Scientist: The target is DNA-directed RNA polymerase subunit Rpo4 from Thermofilum, possibly one domain of it: MAHASVSAGCPAVTYISRGLNTLPGSGGSPMKVLNERLVPLPVVARILEEESRKRELSSIEAITLEYAKKFSKFAADDAEELLNELESAGLPTEVAVQIVNVAPETEAELRTILAPLSRTFTADDIKRILSLVIKYKRKEVE
The starting binder is a nanobody: DVQLQESGGGLVQAGGSLRLSCAASGSDDIINNMGWWRQAPGKEREFVARIGAFGGAELADSVKGRFTISIDSAENTLALQMNRLKPEDTAVYYCFAVAGRLYWGQGTQVTVSS

This is the structural model for those sequences.
């Protein structure tokens, strides 16, 4: 996921966007991050593809891009939309991003991802979340 | 954050076996997936295998039937059993883990001599 994103081999390059400044990471010395955004794999792929047109990617960045391209389940725009809907449904960003990356198809898969939250999710909650995932997966089939 | 410690690389004769291990530590985060990626000199980087929290394993076609991937979830330790090794398997093998973020190990060299 997002964390999967641009963190390999250099300081984590993650953006947090909550109306605050965004601070991209860079290779080299550790740096203070004022803003960090967790982004799902399709967004990672978009970011690294854009960077690859401007400069040569590091070995870790290149492997990360290949990983993101191989395992993304959505186009970047759809991944961002799904992420926003999951966050609006009350899920923490870290969990929402995992859902976008995994694209669970069953209640059991989704409940495994949700387990760290130590919250009770009703059957209706689970069905609602799965419906969002399925909605965006069907857009990508064609 | 998760730290990945790889071990088990080395030199082996063709037809031989090696077992790579990757231990994950440093976080209480649930690891959704772990796996291996490799890169041989002068070749494109290649996915090798991954295994998810749901127990499903996915292997690249080039290693199916020869490699087996497993994870000890209690130890957060990933293993890749590599049998019937070929010179073409020579590469740096990178462990990865997905636990909210994608983490990469530093790589371990596997060299298969003919």
């Amino acid at each position: 996921m997002a964390h999967a994103s641009v963190s390999a081999g250099c300081p984590a390059v993650t953006y947090i966007s909550r109306g605050l400044n965004t601070l991209p990471g860079s290779g080299g010395s550790p740096m203070k991050v004022l803003n960090e955004r967790l982004v799902p794999l399709p967004v990672v792929a978009r970011i690294l593809e854009e960077e690859s047109r401007k400069r040569e990617l590091s070995s870790i960045e290149a492997i990360t891009l290949e990983y993101a391209k191989k395992f993304s389940k959505f186009a970047a725009d759809d991944a961002e939309e799904l992420l926003n809907e999951l966050e609006s449904a009350g899920l923490p960003t870290e969990v929402a991003v995992q859902i976008v990356n995994v694209a669970p198809e069953t209640e059991a898969e989704l409940r495994t991802i949700l387990a760290p939250l130590s919250r009770t999710f009703t059957a209706d909650d689970i069905k609602r979340i799965l419906s969002l995932v399925i909605k965006y997966k069907r857009k990508e089939v064609e | 954050d998760v730290q990945l410690q790889e071990s088990g690389g080395g030199l082996v004769q063709a037809g031989g076996s090696l077992r790579l291990s990757c231990a994950a530590s440093g976080s209480d985060d649930i690891i959704n997936n772990m796996g291996w990626w490799r890169q041989a000199p002068g070749k494109e980087r290649e996915f090798v295998a991954r295994i998810g929290a749901f127990g499903g394993a996915e292997l690249a076609d080039s290693v199916k039937g020869r490699f087996t991937i497993s994870i000890d979830s209690a130890e957060n330790t990933l293993a890749l059993q590599m049998n019937r090794l070929k010179p073409e398997d020579t590469a740096v093998y990178y462990c990865f883990a997905v636990a909210g973020r994608l983490y990469w190990g530093q790589g371990t060299q596997v060299t298969v001599s003919s």
Residue numbers simply count along each chain, so they aren't a standard antibody scheme. Where does the binder sit?

Colleague: Mostly on the target's helices. Binder framework residues Trp37, Arg45 and Phe47 lie along a stretch from the target's Ala62 to Phe71, and CDR3 residues Phe96, Val98 and Leu102 meet target Tyr67. On the other side, CDR1 and CDR2 reach target residues between Gln98 and Pro116. Everything here is computed: the complexes are model-built, and the effects on binding are predictions scored from those models, not measurements.

Scientist: First step, in CDR2. What happens to affinity for the target when G52S is introduced into the binder?

Colleague: Affinity is predicted to rise, so G52S is carried forward into the parent. The contacts don't say why: neither Gly52 nor Ser52 has a steady contact with the target.

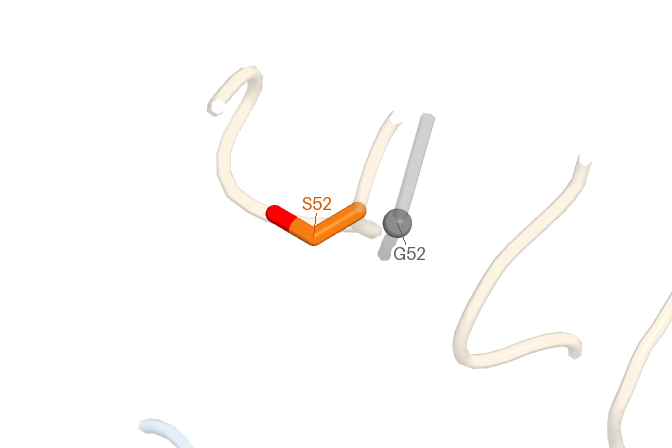
The G52S mutation in close-up, with the old side chain gray and the new one orange; no target residue is close enough to be drawn. These views use one predicted model apiece and draw its polar contacts as dashes; some don't hold up in repeat predictions, and the text doesn't count them.

Scientist: Next, a double mutation, N33V in CDR1 with F54D in CDR2. Is the N33V and F54D variant a stronger binder?

Colleague: No, it's predicted to be a much weaker one, and the parent stays. Asn33 only grazes target Val102, but Phe54 packs against target Ala108, Glu109 and Thr112. With both mutations, the modelling finds no trustworthy arrangement. A likely reason is that Asp54 swaps an aromatic ring for a negative charge near Glu109, also negative. Still, the two changes come together, so the blame can't be divided.

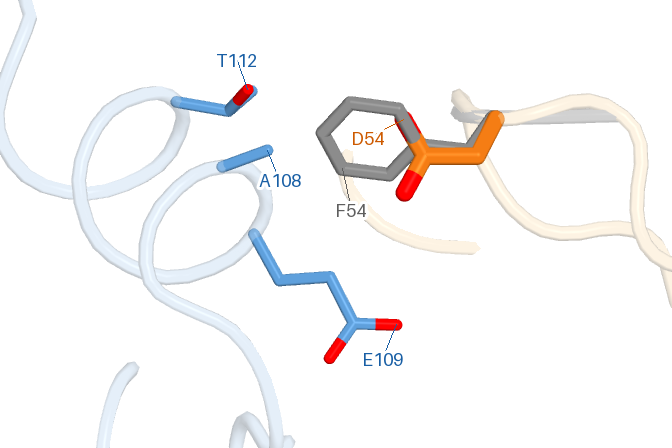
F54D, laid onto the earlier design's pose, with target residues Ala108, Glu109 and Thr112.

Scientist: Now CDR3, where Val98 packs on target Tyr67. Is binding gained or reduced with V98F?

Colleague: Reduced, and by a large margin in the predictions, so the parent keeps Val98. No reliable pose emerges for the phenylalanine variant. Perhaps the site has little room for a side chain much bigger than valine.

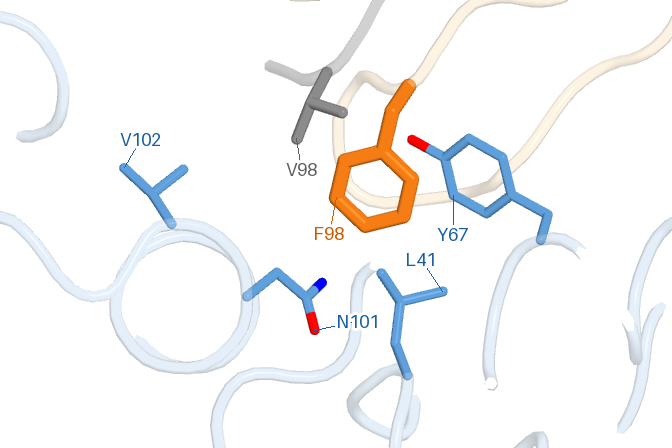
V98F, with target residues Leu41, Tyr67, Asn101 and Val102.

Scientist: Arg50, in CDR2, packs on target Phe71 but sits near Lys73, which has the same charge. I was wondering whether you might tell me if the R50Q change makes this binder a weaker binder of the target.

Colleague: Yes, a weaker binder, by prediction, and R50Q is dropped. Gln50 keeps the Phe71 contact, gains a hydrogen bond to target Tyr67 and removes the like charge. But the pose shifts: binder Trp37 loses its packing on Phe71, and Phe54 loses Ala108. My inference is that the new polar contact doesn't make up for the lost packing.

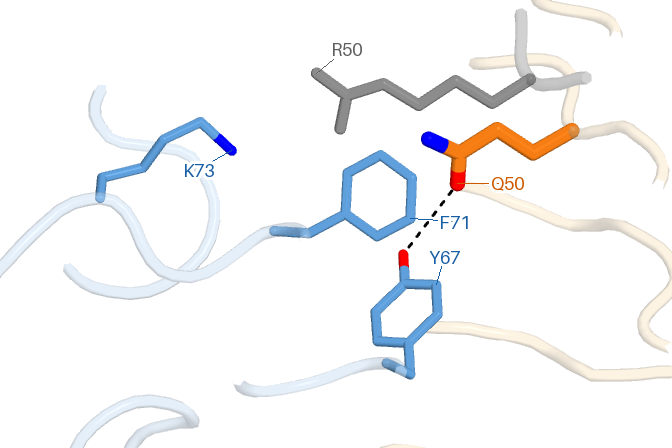
R50Q, with target residues Tyr67, Phe71 and Lys73.

Scientist: Suppose the same position becomes histidine, together with a tyrosine at 54. Does the pair R50H and F54Y leave binding intact?

Colleague: No, it's expected to impair binding badly, so the parent is unchanged. Neither new side chain can be placed with confidence, which leaves the parent's contacts to reason from: Arg50 on Phe71, and Phe54 on Ala108, Glu109 and Thr112. Tyrosine's added hydroxyl may suit that packed spot poorly, but nothing here separates its effect from histidine's.

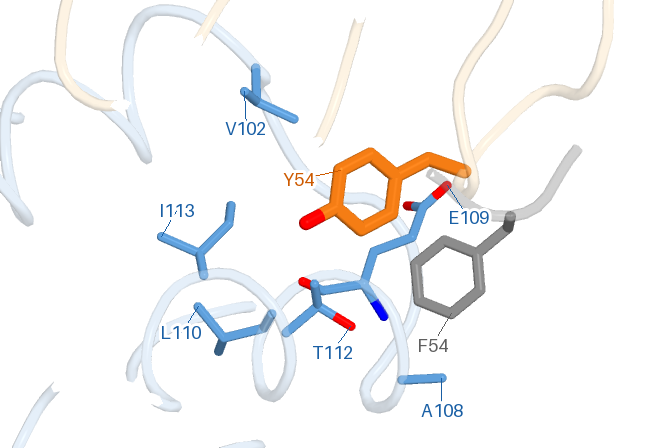
F54Y, laid onto the earlier design's pose, with target residues Val102, Ala108, Glu109, Leu110, Thr112 and Ile113.

Scientist: Leu102, in CDR3, packs on target Leu41, Thr64 and Tyr67. If L102M were adopted, would it be worth keeping for binding purposes?

Colleague: No, binding is predicted to decline with it, and leucine stays. Met102 holds all three contacts and adds a backbone-to-backbone hydrogen bond with target Ala12. The pose moves, though, and costs contacts elsewhere: Trp37 loses Lys70 and Phe71, and Phe54 loses Ala108. That lost packing probably outweighs the local gain.

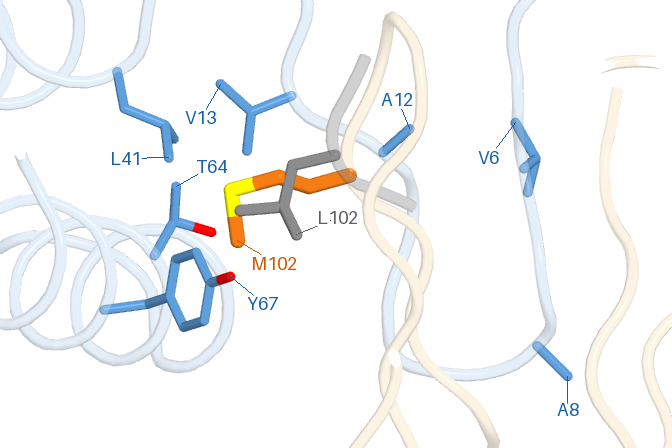
L102M, with target residues Val6, Ala8, Ala12, Val13, Leu41, Thr64 and Tyr67.

Scientist: And two arginines at once, I30R in CDR1 and L102R in CDR3? What happens to affinity for the target when they are introduced into the binder?

Colleague: Affinity is predicted to fall sharply, so neither is kept. In the parent, Ile30 packs on target Thr112 and Pro116, and Leu102 on Leu41, Thr64 and Tyr67. The double variant yields no dependable pose. Both mutations put a positive charge where an apolar side chain was packed, a plausible reason for the drop, though this step can't say which one matters more.

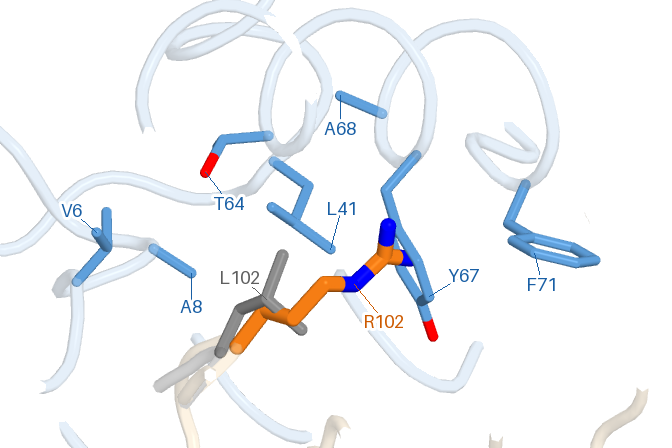
L102R, laid onto the earlier design's pose, with target residues Val6, Ala8, Leu41, Thr64, Tyr67, Ala68 and Phe71.

Scientist: Phe96, at the start of CDR3, packs on target Tyr67. Is the F96W variant a stronger binder?

Colleague: No, it's a far weaker binder in the predictions, and Phe96 remains. The model can't settle on how the tryptophan variant docks. Tryptophan is also aromatic, so the trouble may be its extra size.

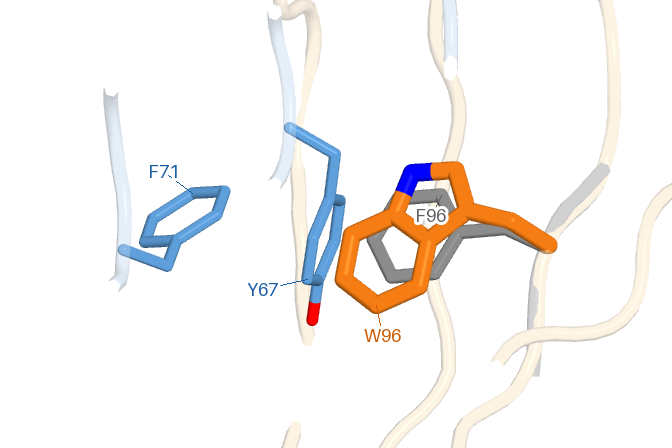
F96W, laid onto the earlier design's pose, with target residues Tyr67 and Phe71.

Scientist: Back to position 98, this time with the largest aromatic. Is binding gained or reduced with V98W?

Colleague: Reduced, again by a large predicted margin, so the parent still has Val98. As with phenylalanine there, no convincing pose comes out, and valine's packing on Tyr67 has no clear replacement. Excess bulk remains the simplest inference.

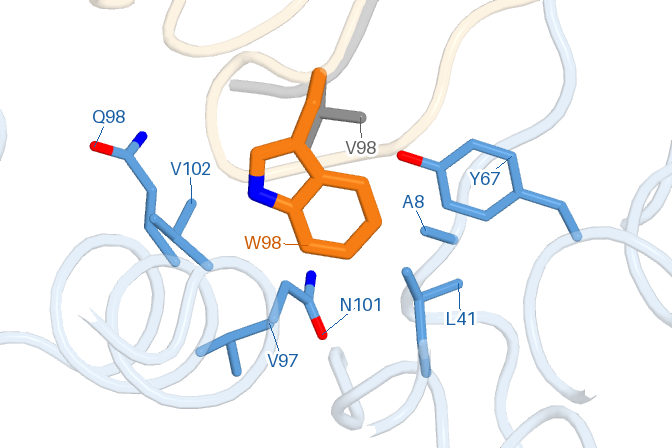
V98W, laid onto the earlier design's pose, with target residues Ala8, Leu41, Tyr67, Val97, Gln98, Asn101 and Val102.

Scientist: Asn32, in CDR1, packs on target Gln98 and Val102. I was wondering whether you might tell me if the N32S change makes this binder a weaker binder of the target.

Colleague: Not weaker, just about equivalent by prediction, and the parent keeps asparagine. Ser32 loses Gln98 and has only a faint contact with Val102, while the pose shifts. The contacts alone would suggest a loss, so they don't explain the even result.

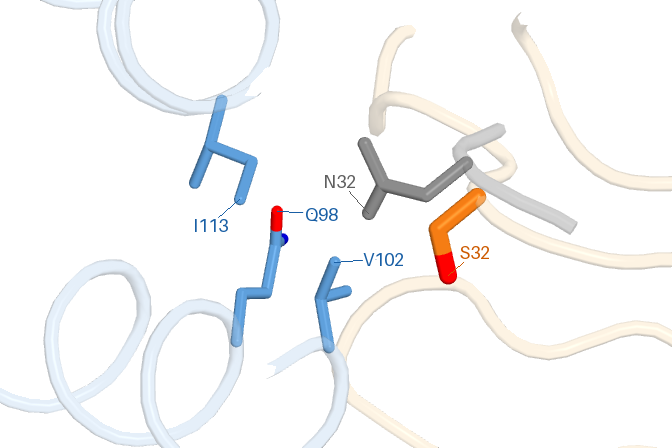
N32S, with target residues Gln98, Val102 and Ile113.

Scientist: Same residue, but with the polar group gone altogether: does N32A leave binding intact?

Colleague: Yes, and it's predicted to improve it, so Ala32 joins the parent. Alanine packs on Val102 but not Gln98, and Phe54 gives up Ala108. Despite the shorter contact list, an apolar side chain may simply suit Val102 better than a polar one.

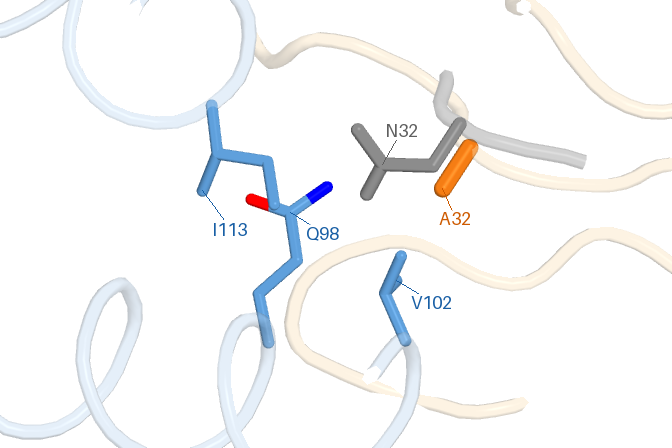
N32A, with target residues Gln98, Val102 and Ile113.

Scientist: With Ala32 in place, return to Leu102 and its packing on Leu41, Thr64 and Tyr67. If L102E were adopted, would it be worth keeping for binding purposes?

Colleague: No, binding is predicted to decline steeply with it, and Leu102 stays. No believable pose is found. This time the mutation stands alone, so the effect belongs to position 102. Replacing an apolar side chain with a negative charge probably spoils the packing there.

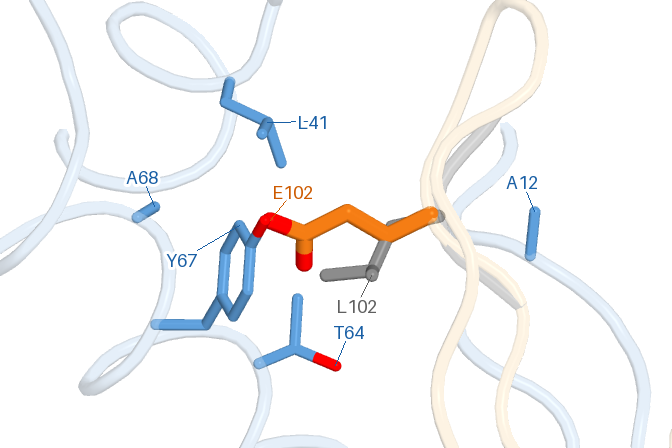
L102E, laid onto the earlier design's pose, with target residues Ala12, Leu41, Thr64, Tyr67 and Ala68.

Scientist: A subtler one at the end of CDR2, keeping the charge but shortening the side chain. What happens to affinity for the target when E58D is introduced into the binder?

Colleague: Affinity is predicted to fall, so Glu58 is retained. The contacts offer no explanation: glutamate and aspartate both make just a marginal contact with target Phe71.

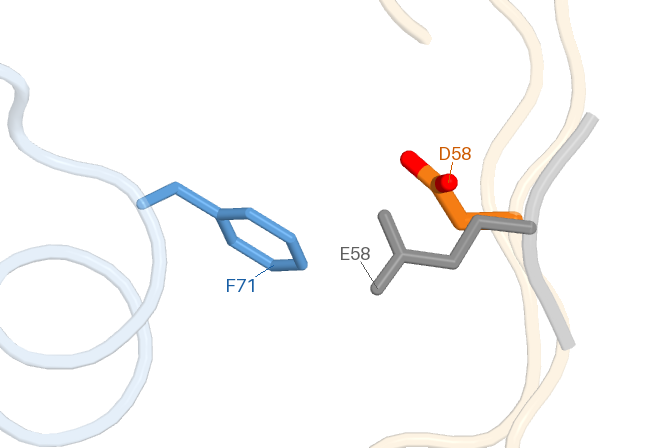
E58D, with target residue Phe71.

Scientist: Position 32 again, now from alanine to proline. Is the A32P variant a stronger binder?

Colleague: Yes, stronger by prediction, and Pro32 enters the parent. It keeps the packing on Val102 while the pose shifts. Binder Asp29 now packs on Pro116, and Ala99 packs on Gln98 and forms a hydrogen bond from its backbone to Asn101. In exchange, Ile30 loses a backbone hydrogen bond to Gln98. The new contacts around CDR3 probably help more than that loss hurts.

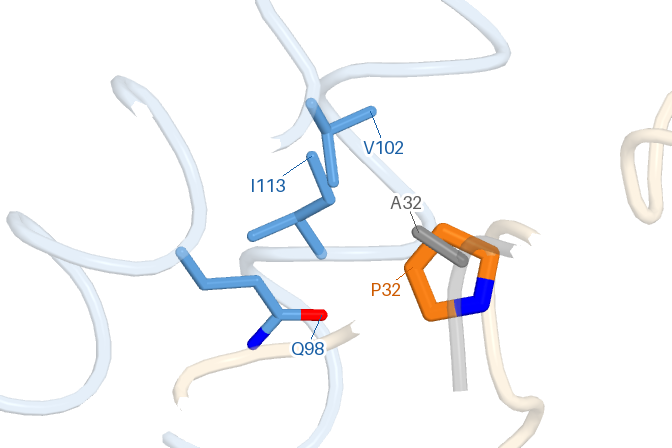
A32P, with target residues Gln98, Val102 and Ile113.

Scientist: Phe96 has been tried larger, so now smaller. Is binding gained or reduced with F96V?

Colleague: Reduced, and heavily, according to the predictions; phenylalanine stays. Val96 still packs on Tyr67, and Pro32 even gains a contact with Gln98. The likely cost is the aromatic ring, since valine offers Tyr67 a much smaller surface.

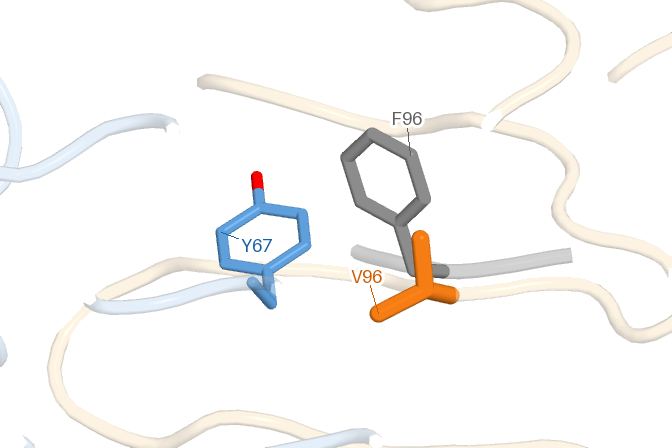
F96V, with target residue Tyr67.

Scientist: Next, a CDR3 pair, A99S with G100F. In the parent, both residues form backbone hydrogen bonds to target Asn101, and Ala99 also packs on Gln98. I was wondering whether you might tell me if the A99S and G100F change makes this binder a weaker binder of the target.

Colleague: Not weaker; stronger, in fact, by prediction, and both mutations are carried forward. Both backbone hydrogen bonds survive, and Ser99 still packs on Gln98. Phe100 adds packing on target Leu38, Glu94, Val97 and Gln98, and after a pose shift Arg101 packs on Ala12. The large ring covering apolar Leu38 and Val97 is a reasonable explanation, but the two mutations aren't tested apart.

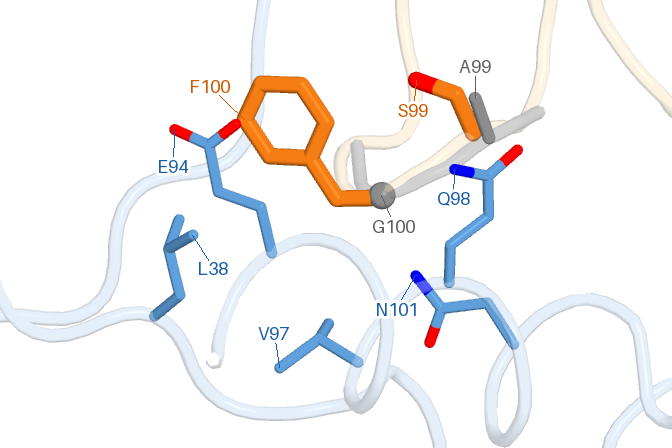
G100F and A99S, with target residues Leu38, Glu94, Val97, Gln98 and Asn101.

Scientist: That leaves Ser99 beside the new Phe100. Does S99G leave binding intact?

Colleague: No, it's predicted to impair binding, so the parent keeps Ser99. Gly99 retains the backbone hydrogen bond to Asn101 but loses the packing on Gln98, presumably because glycine has no side chain to offer. Val98 picks up a contact with Asn101, which doesn't appear to compensate.

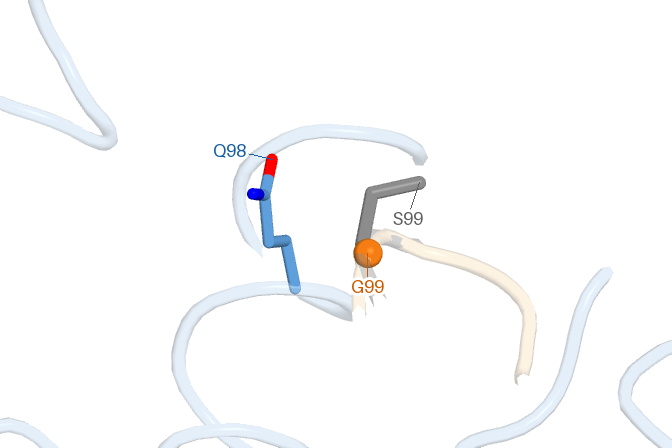
S99G, with target residue Gln98.

Scientist: So which design finishes best?

Colleague: The parent as it now stands, carrying G52S, N32P, A99S and G100F relative to the start. It's predicted to bind far better than the starting design, though whether it binds at all is unknown: DVQLQESGGGLVQAGGSLRLSCAASGSDDIIPNMGWWRQAPGKEREFVARISAFGGAELADSVKGRFTISIDSAENTLALQMNRLKPEDTAVYYCFAVSFRLYWGQGTQVTVSS

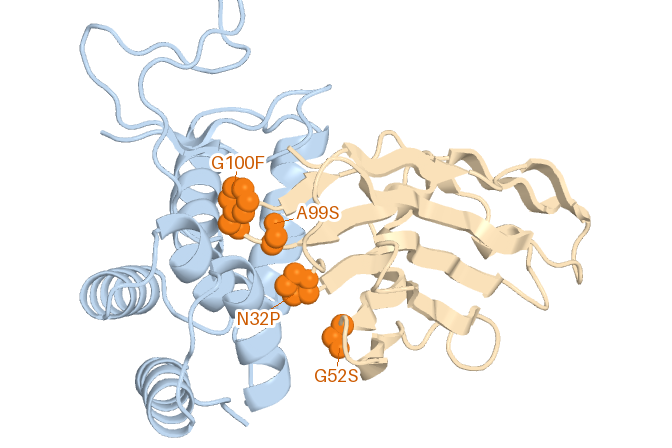
The whole final complex, with the target pale blue, the binder pale orange, and the side chains that differ from the start shown as orange spheres.

Scientist: What does this target want from a binder, then?

Colleague: The predictions favor an apolar, closely fitted surface around target Tyr67. Position 96 needs phenylalanine, since both larger tryptophan and smaller valine fare far worse. Position 98 needs something compact like valine, not a big aromatic. Position 102 wants leucine: methionine is worse, glutamate far worse, and arginine fails too, though only alongside I30R.

Near Val102, position 32 favors small apolar side chains, with alanine beating asparagine and proline beating alanine, while serine merely matches asparagine. Facing Gln98, serine at 99 is better than glycine; whether it beats alanine is unresolved. A large aromatic at 100 looks valuable over Leu38 and Val97, with the caution that it arrives together with Ser99.

In CDR2, arginine at 50 is favored over glutamine, and glutamate at 58 over aspartate. Phe54 packs well on Ala108, Glu109 and Thr112, and both pairs that alter it do badly, but its own share is unproven. Trp37, Arg45 and Phe47 make broad framework contacts, including a salt bridge from Arg45 to Glu66, yet no step tests them.

What to avoid is charge at 102, extra bulk at 96 or 98, and any local gain that shifts the pose at the expense of Trp37 and Phe54.